Side-chain variants of a minibinder against a Burkholderiales pyrophosphokinase

A protein surface where a helix lies beside a strand poses a mixed chemical problem: a partner must satisfy exposed backbone groups, cover small nonpolar side chains and accommodate the charges around them. The site considered here was of this kind, on 2-amino-4-hydroxy-6-hydroxymethyldihydropteridine pyrophosphokinase from Burkholderiales, an enzyme of folate biosynthesis. Every structure and binding outcome described below was computed, and none was measured.

Target sequence: MSVRAYIGLGANLGDGPATLRAVLAEISALPGVRRCEASPFYRSAPVEASGPDFTNAAAALDTTLTPLELLDALLDLERSHGRQRPYKNAPRTLDLDLLIYGDLVMDTPRLVLPHPRLHERAFVLYPLRDIAPTLRFAQGAYCDLLRALDDQAIERL

Starting minibinder, 69 residues: GFEFYPNGAIAVIRPDGRLVVYNDEASKILVKLYLRLRRRARREGRPPTREQRERLFRLFLRLRREAAQ

Predicted complex (target, then binder):
Amino acid sequence: MSVRAYIGLGANLGDGPATLRAVLAEISALPGVRRCEASPFYRSAPVEASGPDFTNAAAALDTTLTPLELLDALLDLERSHGRQRPYKNAPRTLDLDLLIYGDLVMDTPRLVLPHPRLHERAFVLYPLRDIAPTLRFAQGAYCDLLRALDDQAIERL
Amino acid sequence: GFEFYPNGAIAVIRPDGRLVVYNDEASKILVKLYLRLRRRARREGRPPTREQRERLFRLFLRLRREAAQ
Repeated sequence: MSVRAYIGLGANLGDGPATLRAVLAEISALPGVRRCEASPFYRSAPVEASGPDFTNAAAALDTTLTPLELLDALLDLERSHGRQRPYKNAPRTLDLDLLIYGDLVMDTPRLVLPHPRLHERAFVLYPLRDIAPTLRFAQGAYCDLLRALDDQAIERL
Repeated sequence: GFEFYPNGAIAVIRPDGRLVVYNDEASKILVKLYLRLRRRARREGRPPTREQRERLFRLFLRLRREAAQ
């Protein structure tokens, strides 16, 4: 039995768009993933860290993986793409976030679903709206949430 | 546009910028053919041409249509 899950993707080293396409191809090959579709790509300014701009996207998956299995697979992919800190505050090569897993609400030390900060991030909401415009959030509709985030620099690529 | 990946995936970039990633039987077949073409091209010092890649992609689309019947 398959569940629709949504993930956020960000890359800020090297060729971001090529990195995200390669990662999406890898996600499509995960056991238990049957469908993989992604939003157009965006460029955003880093929120917390120094470093280059991010390339961001959201993806929709149909999966038979459990939430924790999917989380573990995403963490393994991050590691394989050089999730390393060669010096303090070094930019990360790849960030993968599990945003939503069907209708599941989950609050555990390993995983909180829906992602607790997705509604605060334009670089998540814009791509997510492209592939899932009918999603509803406890915090508000897309248009209201994005209006409150108009100070976050982002552009569609 | 489109890209072939060694793991059997074909990524299709739509005009609106959305991306659909196929990793089914048809895509695996076509990626195997592409990898054979690329290996021969390396031995001969000539990379696969755009036209060769486009022909493989059209064959992929045909195989997907036939598999759906």

In the starting model, the binder's third strand paired with the target's strand through backbone hydrogen bonds, from binder Leu19 to target Ala38 and from binder Val21 to target Cys36. The binder's first two strands faced the target helix carrying Arg21, Ala25 and Ser28. Each candidate was made from the best design so far and ranked against it.

Candidate 1 changed Leu30 to Val in the binder's first helix and came out ahead in the prediction. Neither side chain made steady contact with the target, so contacts at this position did not explain the gain. The smaller residue may have acted through the binder's own packing. Val30 was carried forward.

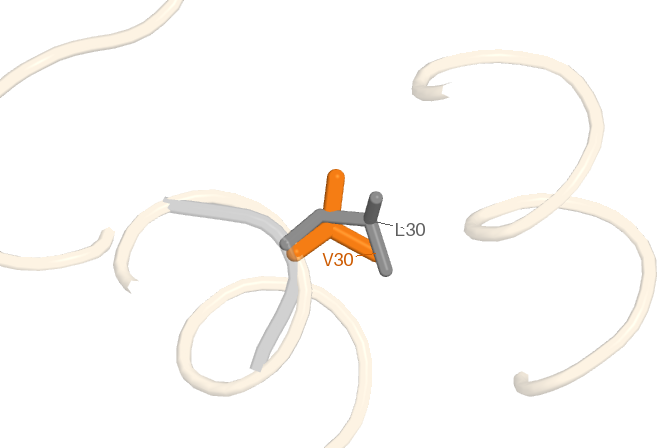
Binder Leu30 to Val, with the old side chain gray and the new one orange; target residues, blue in the close-ups, are here too distant to be drawn. Each close-up shows one of several predicted models, with close polar atoms joined by dashes; a bond that most other predictions lack is treated as absent in the text.

Candidate 2, Val20 to Leu in the binder's third strand, left predicted binding about the same. Both residues rested against target Glu37, while binder Leu19 lost its packing against target Ala38. The extra carbon found no new partner, and Val20 stayed.

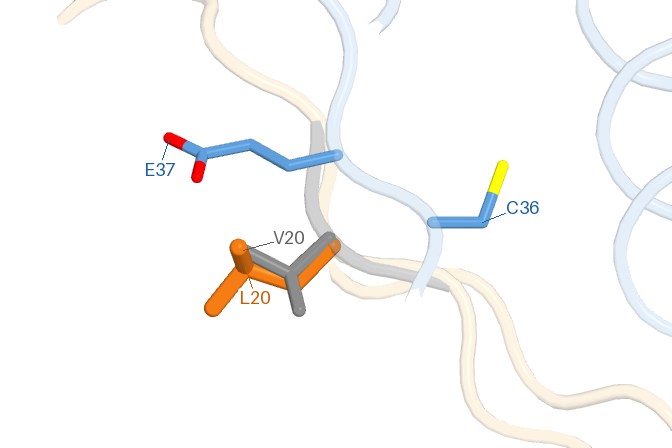
Binder Val20 to Leu, with target Cys36 and Glu37.

Candidate 3 changed Arg18 to Val on the same strand and was predicted to weaken binding greatly. The arginine had formed a salt bridge with target Glu37 and lain along target Ser39 and Pro40. Valine met target Ile131 instead, and binder Leu19 no longer packed against target Ala38. A short nonpolar group apparently could not replace the reach and charge of arginine, which was kept.

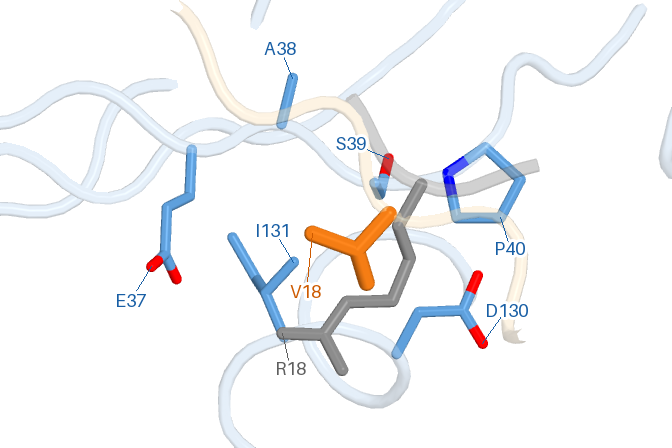
Binder Arg18 to Val, with target Glu37, Ser39, Pro40 and Ile131.

In candidate 4, Glu3 to Gly in the binder's first strand brought a large predicted loss. Glutamate had lain against target Arg21 and formed a salt bridge with it, whereas the variant could not be placed reliably on the target. Glycine removes the charge and also loosens a strand, and either effect could have contributed. Glu3 remained.

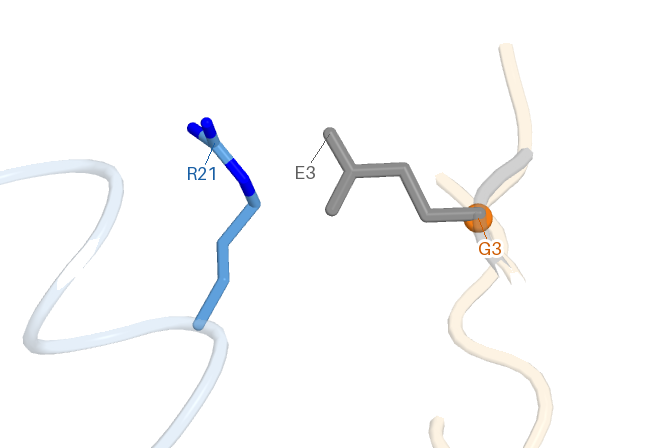
Binder Glu3 to Gly, with the variant laid onto the earlier design's pose beside target Arg21.

Candidate 5 combined Asp16 to Glu, in a binder loop, with Arg18 to Glu, and came out far behind in the prediction. The backbone of Asp16 had hydrogen bonded to target Arg156, and Arg18 had paired with target Glu37. No dependable arrangement of the complex emerged. Reversing the charge near target Glu37 and Asp130 plausibly caused repulsion, but the two mutations were not separated, and both were dropped.

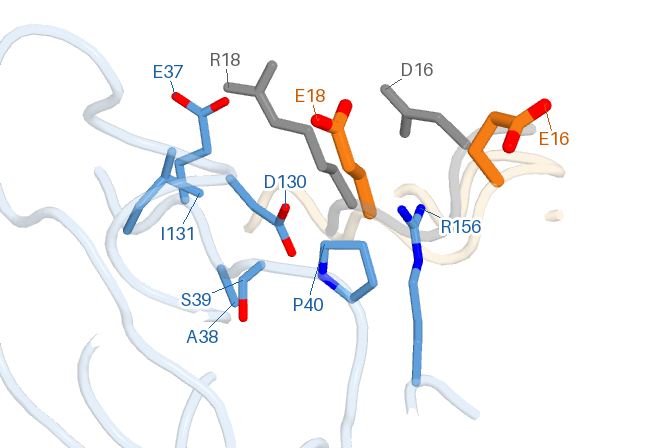
Binder Asp16 to Glu and Arg18 to Glu, with target Glu37, Pro40, Asp130 and Arg156.

Candidate 6 carried Gly1 to Met at the binder's amino terminus and Val21 to Tyr in its third strand, and finished level in the prediction. Position 1 had no stable target contact in either form. Tyrosine preserved valine's backbone bond to target Cys36 and its packing against target Leu24, Ser28 and Cys36. It also reached target Arg21 and Ala25, hydrogen bonding to the backbone of the former. Elsewhere, binder Leu19 gained contact with target Phe41, and binder Asn23 met target Ala29 but lost its hydrogen bond to target Ser28. There was evidently room for a ring, yet the added contacts gave no net advantage, and neither mutation was adopted.

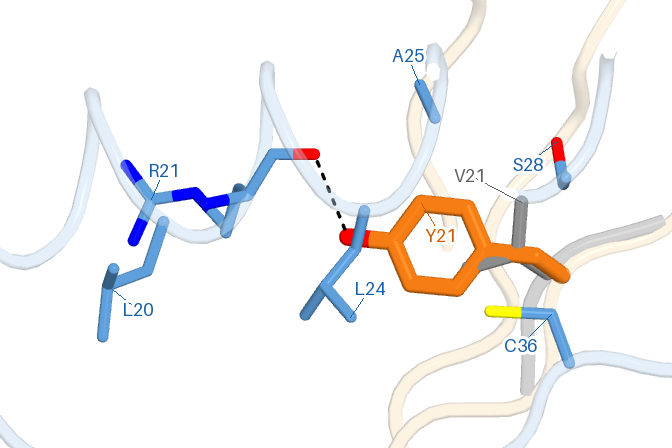
Binder Val21 to Tyr, with target Arg21, Leu24, Ala25, Ser28 and Cys36.

Candidate 7, with Arg18 to Met and Leu19 to Tyr in the binder's third strand, was far inferior by the score. Methionine lay against target Ala38 and Ile131, giving up arginine's contacts with target Glu37, Ser39 and Pro40. Tyrosine kept leucine's backbone bond and its packing against target Arg21, Leu24 and Ala38, although binder Tyr5 lost touch with target Arg21. The result resembled the earlier removal of Arg18, but crowding by the new ring may also have mattered. The pair was set aside.

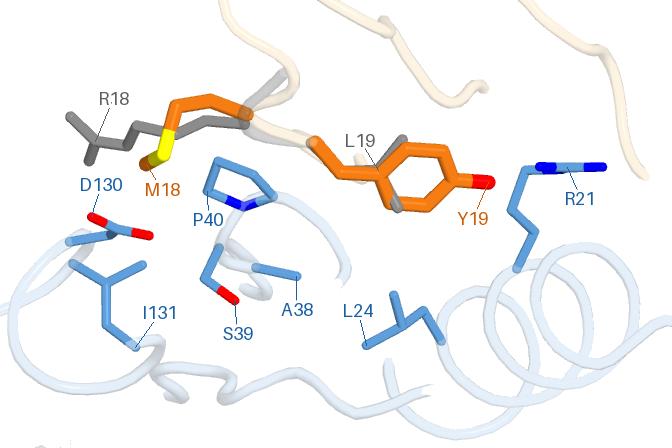
Binder Arg18 to Met and Leu19 to Tyr, with target Arg21, Leu24, Ala38, Pro40 and Ile131.

Candidate 8 joined Ala9 to Leu, in the binder's second strand, with Asp16 to Gln, and was predicted to weaken binding sharply. Ala9 had sat against target Ala25, and the Asp16 backbone had bonded to target Arg156. The variant's placement was too uncertain to assign contacts. Leucine may have been too bulky for a close meeting of two methyl groups, though the loop mutation could have shared the blame. Neither was retained.

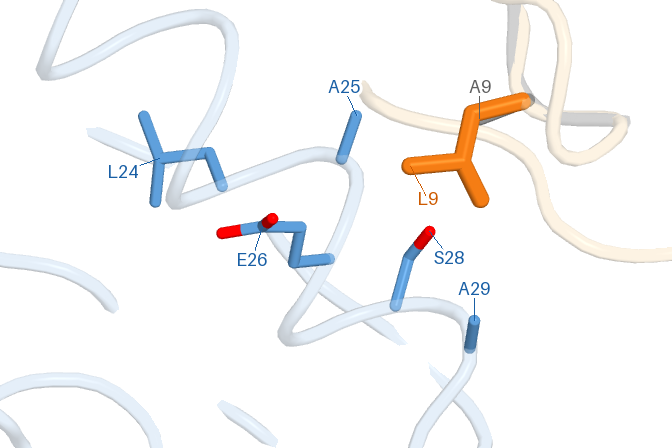
Binder Ala9 to Leu, with the variant laid onto the earlier design's pose near target Leu24, Ala25 and Ser28.

Candidate 9 changed Tyr5 to Phe in the binder's first strand and Leu19 to Ile in the third, and was predicted to strengthen binding. Tyrosine had covered target Arg21 and Ala25; phenylalanine, which lacks the hydroxyl, touched target Ala22 as well. Isoleucine held the backbone bond to target Ala38 but exchanged leucine's packing against target Arg21, Leu24 and Ala38 for contact with target Phe41. A plain ring may suit the alanine-rich helix face, and beta-branched residues generally favor strands, but neither mutation could be credited alone. Both joined Val30 in the best design so far.

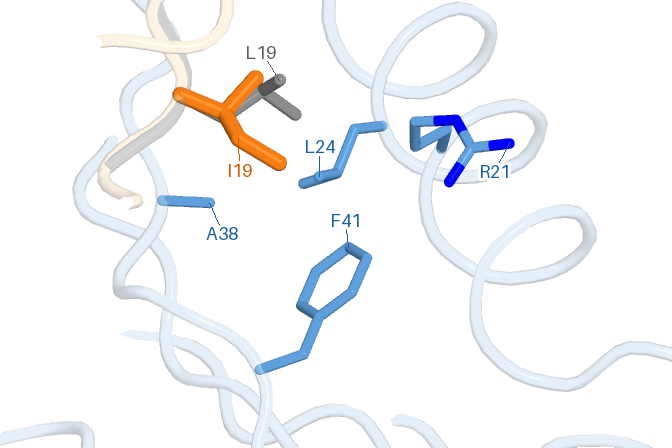
Binder Leu19 to Ile, with target Arg21, Leu24, Ala38 and Phe41.

In candidate 10, Phe5 to Ile produced a large predicted loss. The binder's ring had spanned target Arg21, Ala22 and Ala25, and without it the model settled on no trustworthy complex. Because isoleucine is also nonpolar, the result suggested that the broad, flat shape of the ring mattered. Phe5 was kept.

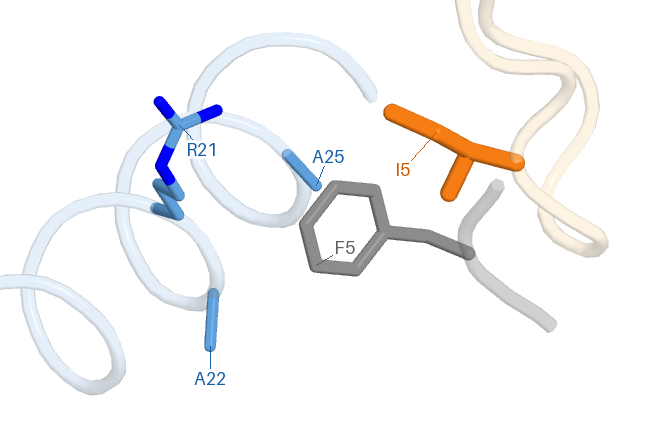
Binder Phe5 to Ile, with target Arg21, Ala22 and Ala25.

Candidate 11 paired Arg18 to Leu with Ile19 to Leu and came out behind in the prediction. In the best design so far, Arg18 lay along target Ser39 and Pro40 without its earlier salt bridge; leucine touched target Asp130 instead. Binder position 19 kept its backbone bond to target Ala38 but lost target Phe41. Either loss of packing could have been responsible, and both mutations were discarded.

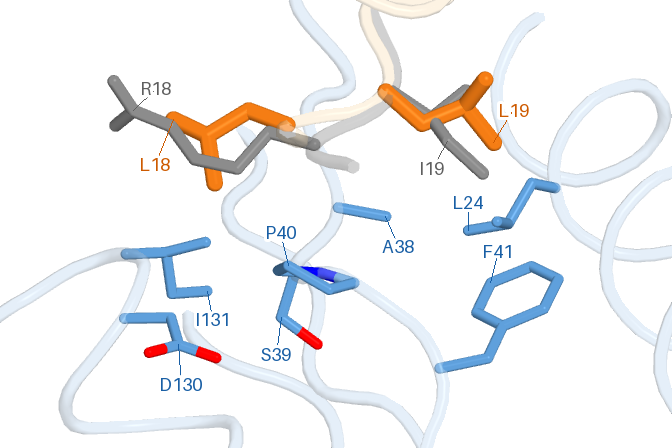
Binder Arg18 to Leu and Ile19 to Leu, with target Ala38, Ser39, Pro40, Phe41 and Asp130.

Candidate 12, Asn23 to Phe in the loop after the binder's third strand, made no appreciable difference to predicted binding. Asparagine had both touched and hydrogen bonded to target Ser28, whereas phenylalanine lay over target Ser28 and Ala29. Wider nonpolar contact perhaps offset the missing bond. Asn23 stayed.

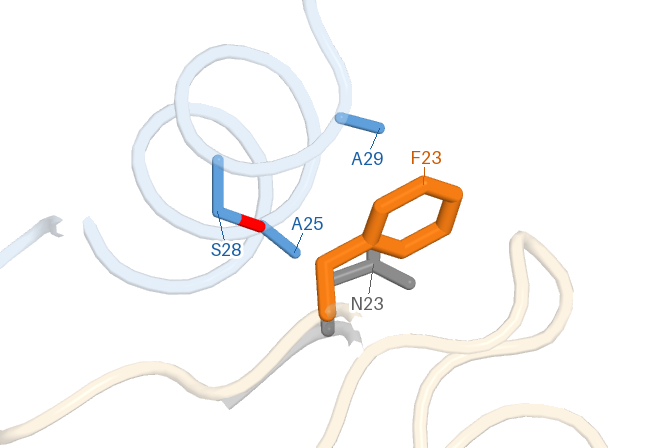
Binder Asn23 to Phe, with target Ala25, Ser28 and Ala29.

With binder Glu3 to Trp and Val20 to Tyr, candidate 13 was inferior by the score. Tryptophan leaned on target Arg21 but could not reproduce the salt bridge, and tyrosine simply took over valine's contact with target Glu37. The lost charge pair was the likelier cause, although this candidate did not isolate it. Neither ring was carried forward.

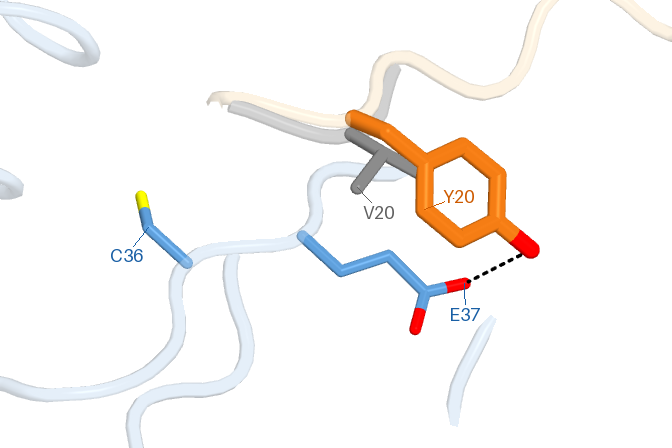
Binder Val20 to Tyr, with target Cys36 and Glu37.

Candidate 14 changed binder Glu3 to Lys and, in the second strand, Ile13 to Val, and fell far behind in the prediction. Lysine only grazed target Arg21, putting a like charge where the salt bridge had been. Valine lost isoleucine's marginal contact with the same arginine, while binder Arg18 gained contact with target Ile131. Repulsion was a reasonable explanation, with the share of Val13 unknown, and the pair was rejected.

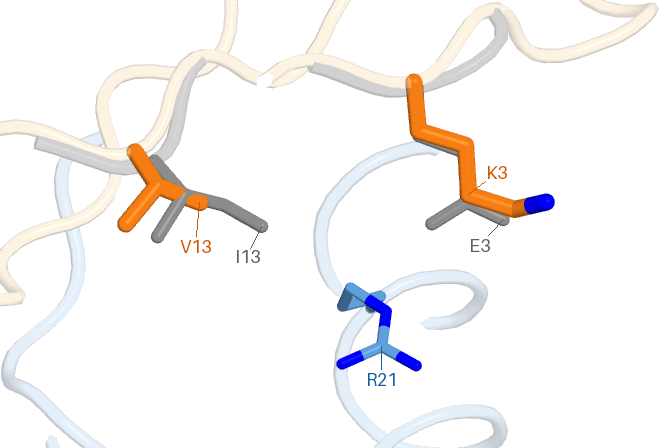
Binder Glu3 to Lys and Ile13 to Val, with target Arg21.

Candidate 15, carrying Glu3 to Pro and Ile13 to Glu, gave a predicted loss. Proline made only faint contact with target Arg21, and the new glutamate, like the isoleucine before it, scarcely reached that residue. An acid on the binder's second strand thus did not restore the salt bridge, and proline may also have disturbed the first strand. The best design so far was unchanged.

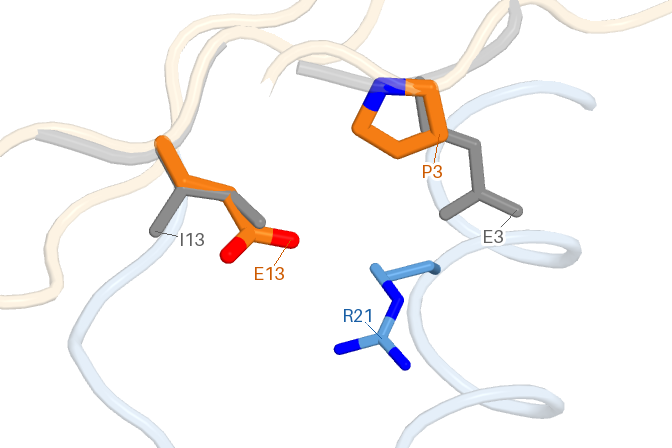
Binder Glu3 to Pro and Ile13 to Glu, with target Arg21.

Candidate 16 introduced Pro15 to Asp and Asp24 to Glu, both in binder loops, and was about equal by the score. Neither position engaged the target consistently before or after, which fitted the neutral result. The mutations were not kept.

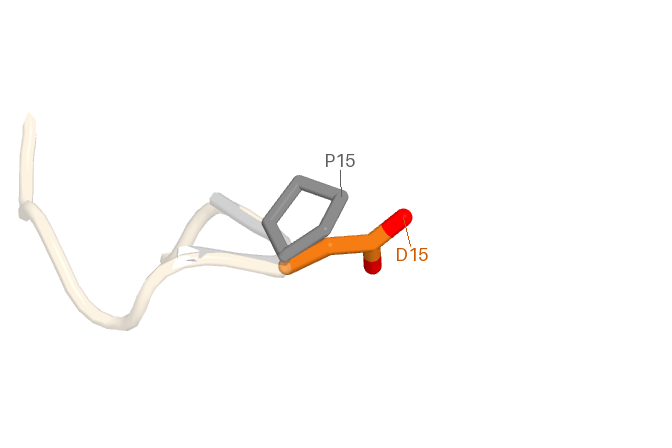
Binder Pro15 to Asp, with no target residue near enough to be drawn.

In candidate 17, Pro47 to Glu in a loop and Phe57 to Leu in the binder's second helix left the prediction essentially unchanged. Old and new residues alike lacked lasting target contacts, and the modelled fold seemed to tolerate the pair. Pro47 and Phe57 remained.

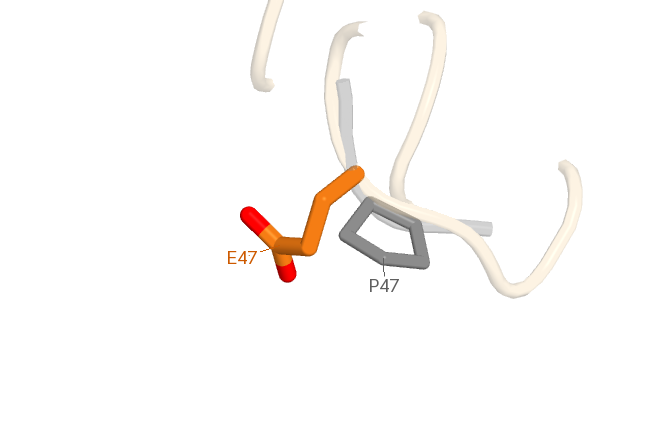
Binder Pro47 to Glu, with no target residue within drawing distance.

Candidate 18, with Ala9 to Leu in the binder's second strand and Arg18 to Glu in its third, was far inferior by the score. Alanine had rested on target Ala25 and arginine along target Ser39 and Pro40, but the variant had no reliable position on the target. Bulk against the helix and an acid near target Glu37 and Asp130 were both plausible causes. Each mutation had appeared in an earlier pair that fell far behind, yet neither was tested alone. Both were dropped.

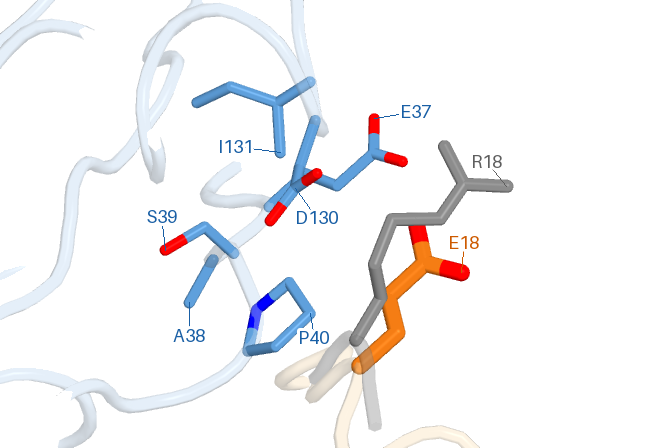
Binder Arg18 to Glu, with target Glu37, Ser39, Pro40 and Asp130.

Candidate 19 changed binder Glu3 to Ile and was predicted to weaken binding. The salt bridge with target Arg21 gave way to a glancing contact. Since isoleucine suits strands and was the only mutation, the loss pointed to the charge pair itself. The larger loss with glycine may have reflected an added cost of flexibility. Glu3 was retained.

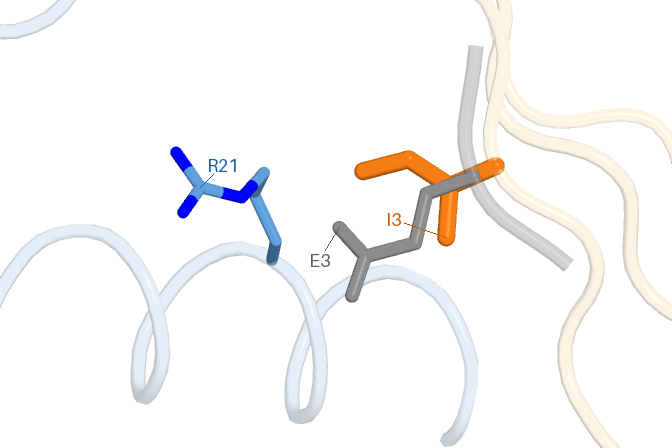
Binder Glu3 to Ile, with target Arg21.

The best design overall was candidate 9, which differed from the start by Tyr5 to Phe, Leu19 to Ile and Leu30 to Val. It came out far ahead of the start in the prediction, and its interface was modelled with confidence.

Final sequence: GFEFFPNGAIAVIRPDGRIVVYNDEASKIVVKLYLRLRRRARREGRPPTREQRERLFRLFLRLRREAAQ

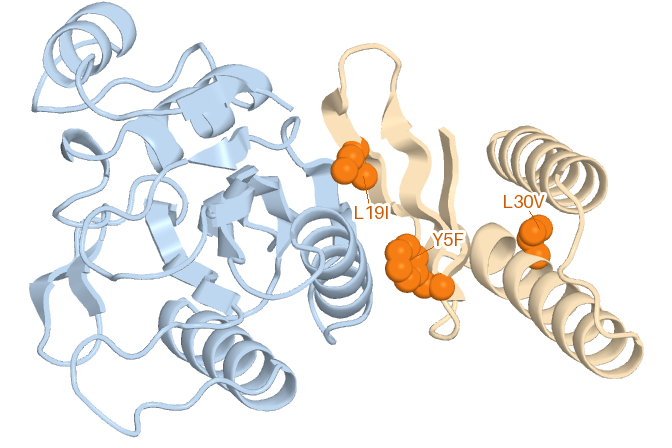
The whole final complex, with the target pale blue, the binder pale orange and the side chains that differ from the start as orange spheres.

The predictions favored a binder that paired its third strand with target Cys36 and Ala38, through the backbone of binder positions 21 and 19, while covering the adjacent helix. Facing that helix, they favored an acid at binder position 3 for target Arg21 and an aromatic ring at position 5 over target Arg21, Ala22 and Ala25. Phe5 did best together with Ile19, which reached target Phe41. Position 9 probably needed to stay small, although it was altered only in pairs. Arginine was preferred at position 18, alongside target Ser39 and Pro40, and valine over leucine at position 30, away from the interface. Larger side chains could be accommodated at binder positions 20, 21 and 23, without predicted gain. The changes to avoid, by these predictions, were removing or reversing the charge at positions 3 and 18, replacing the ring at position 5 with a branched aliphatic group and, less certainly, adding bulk at position 9.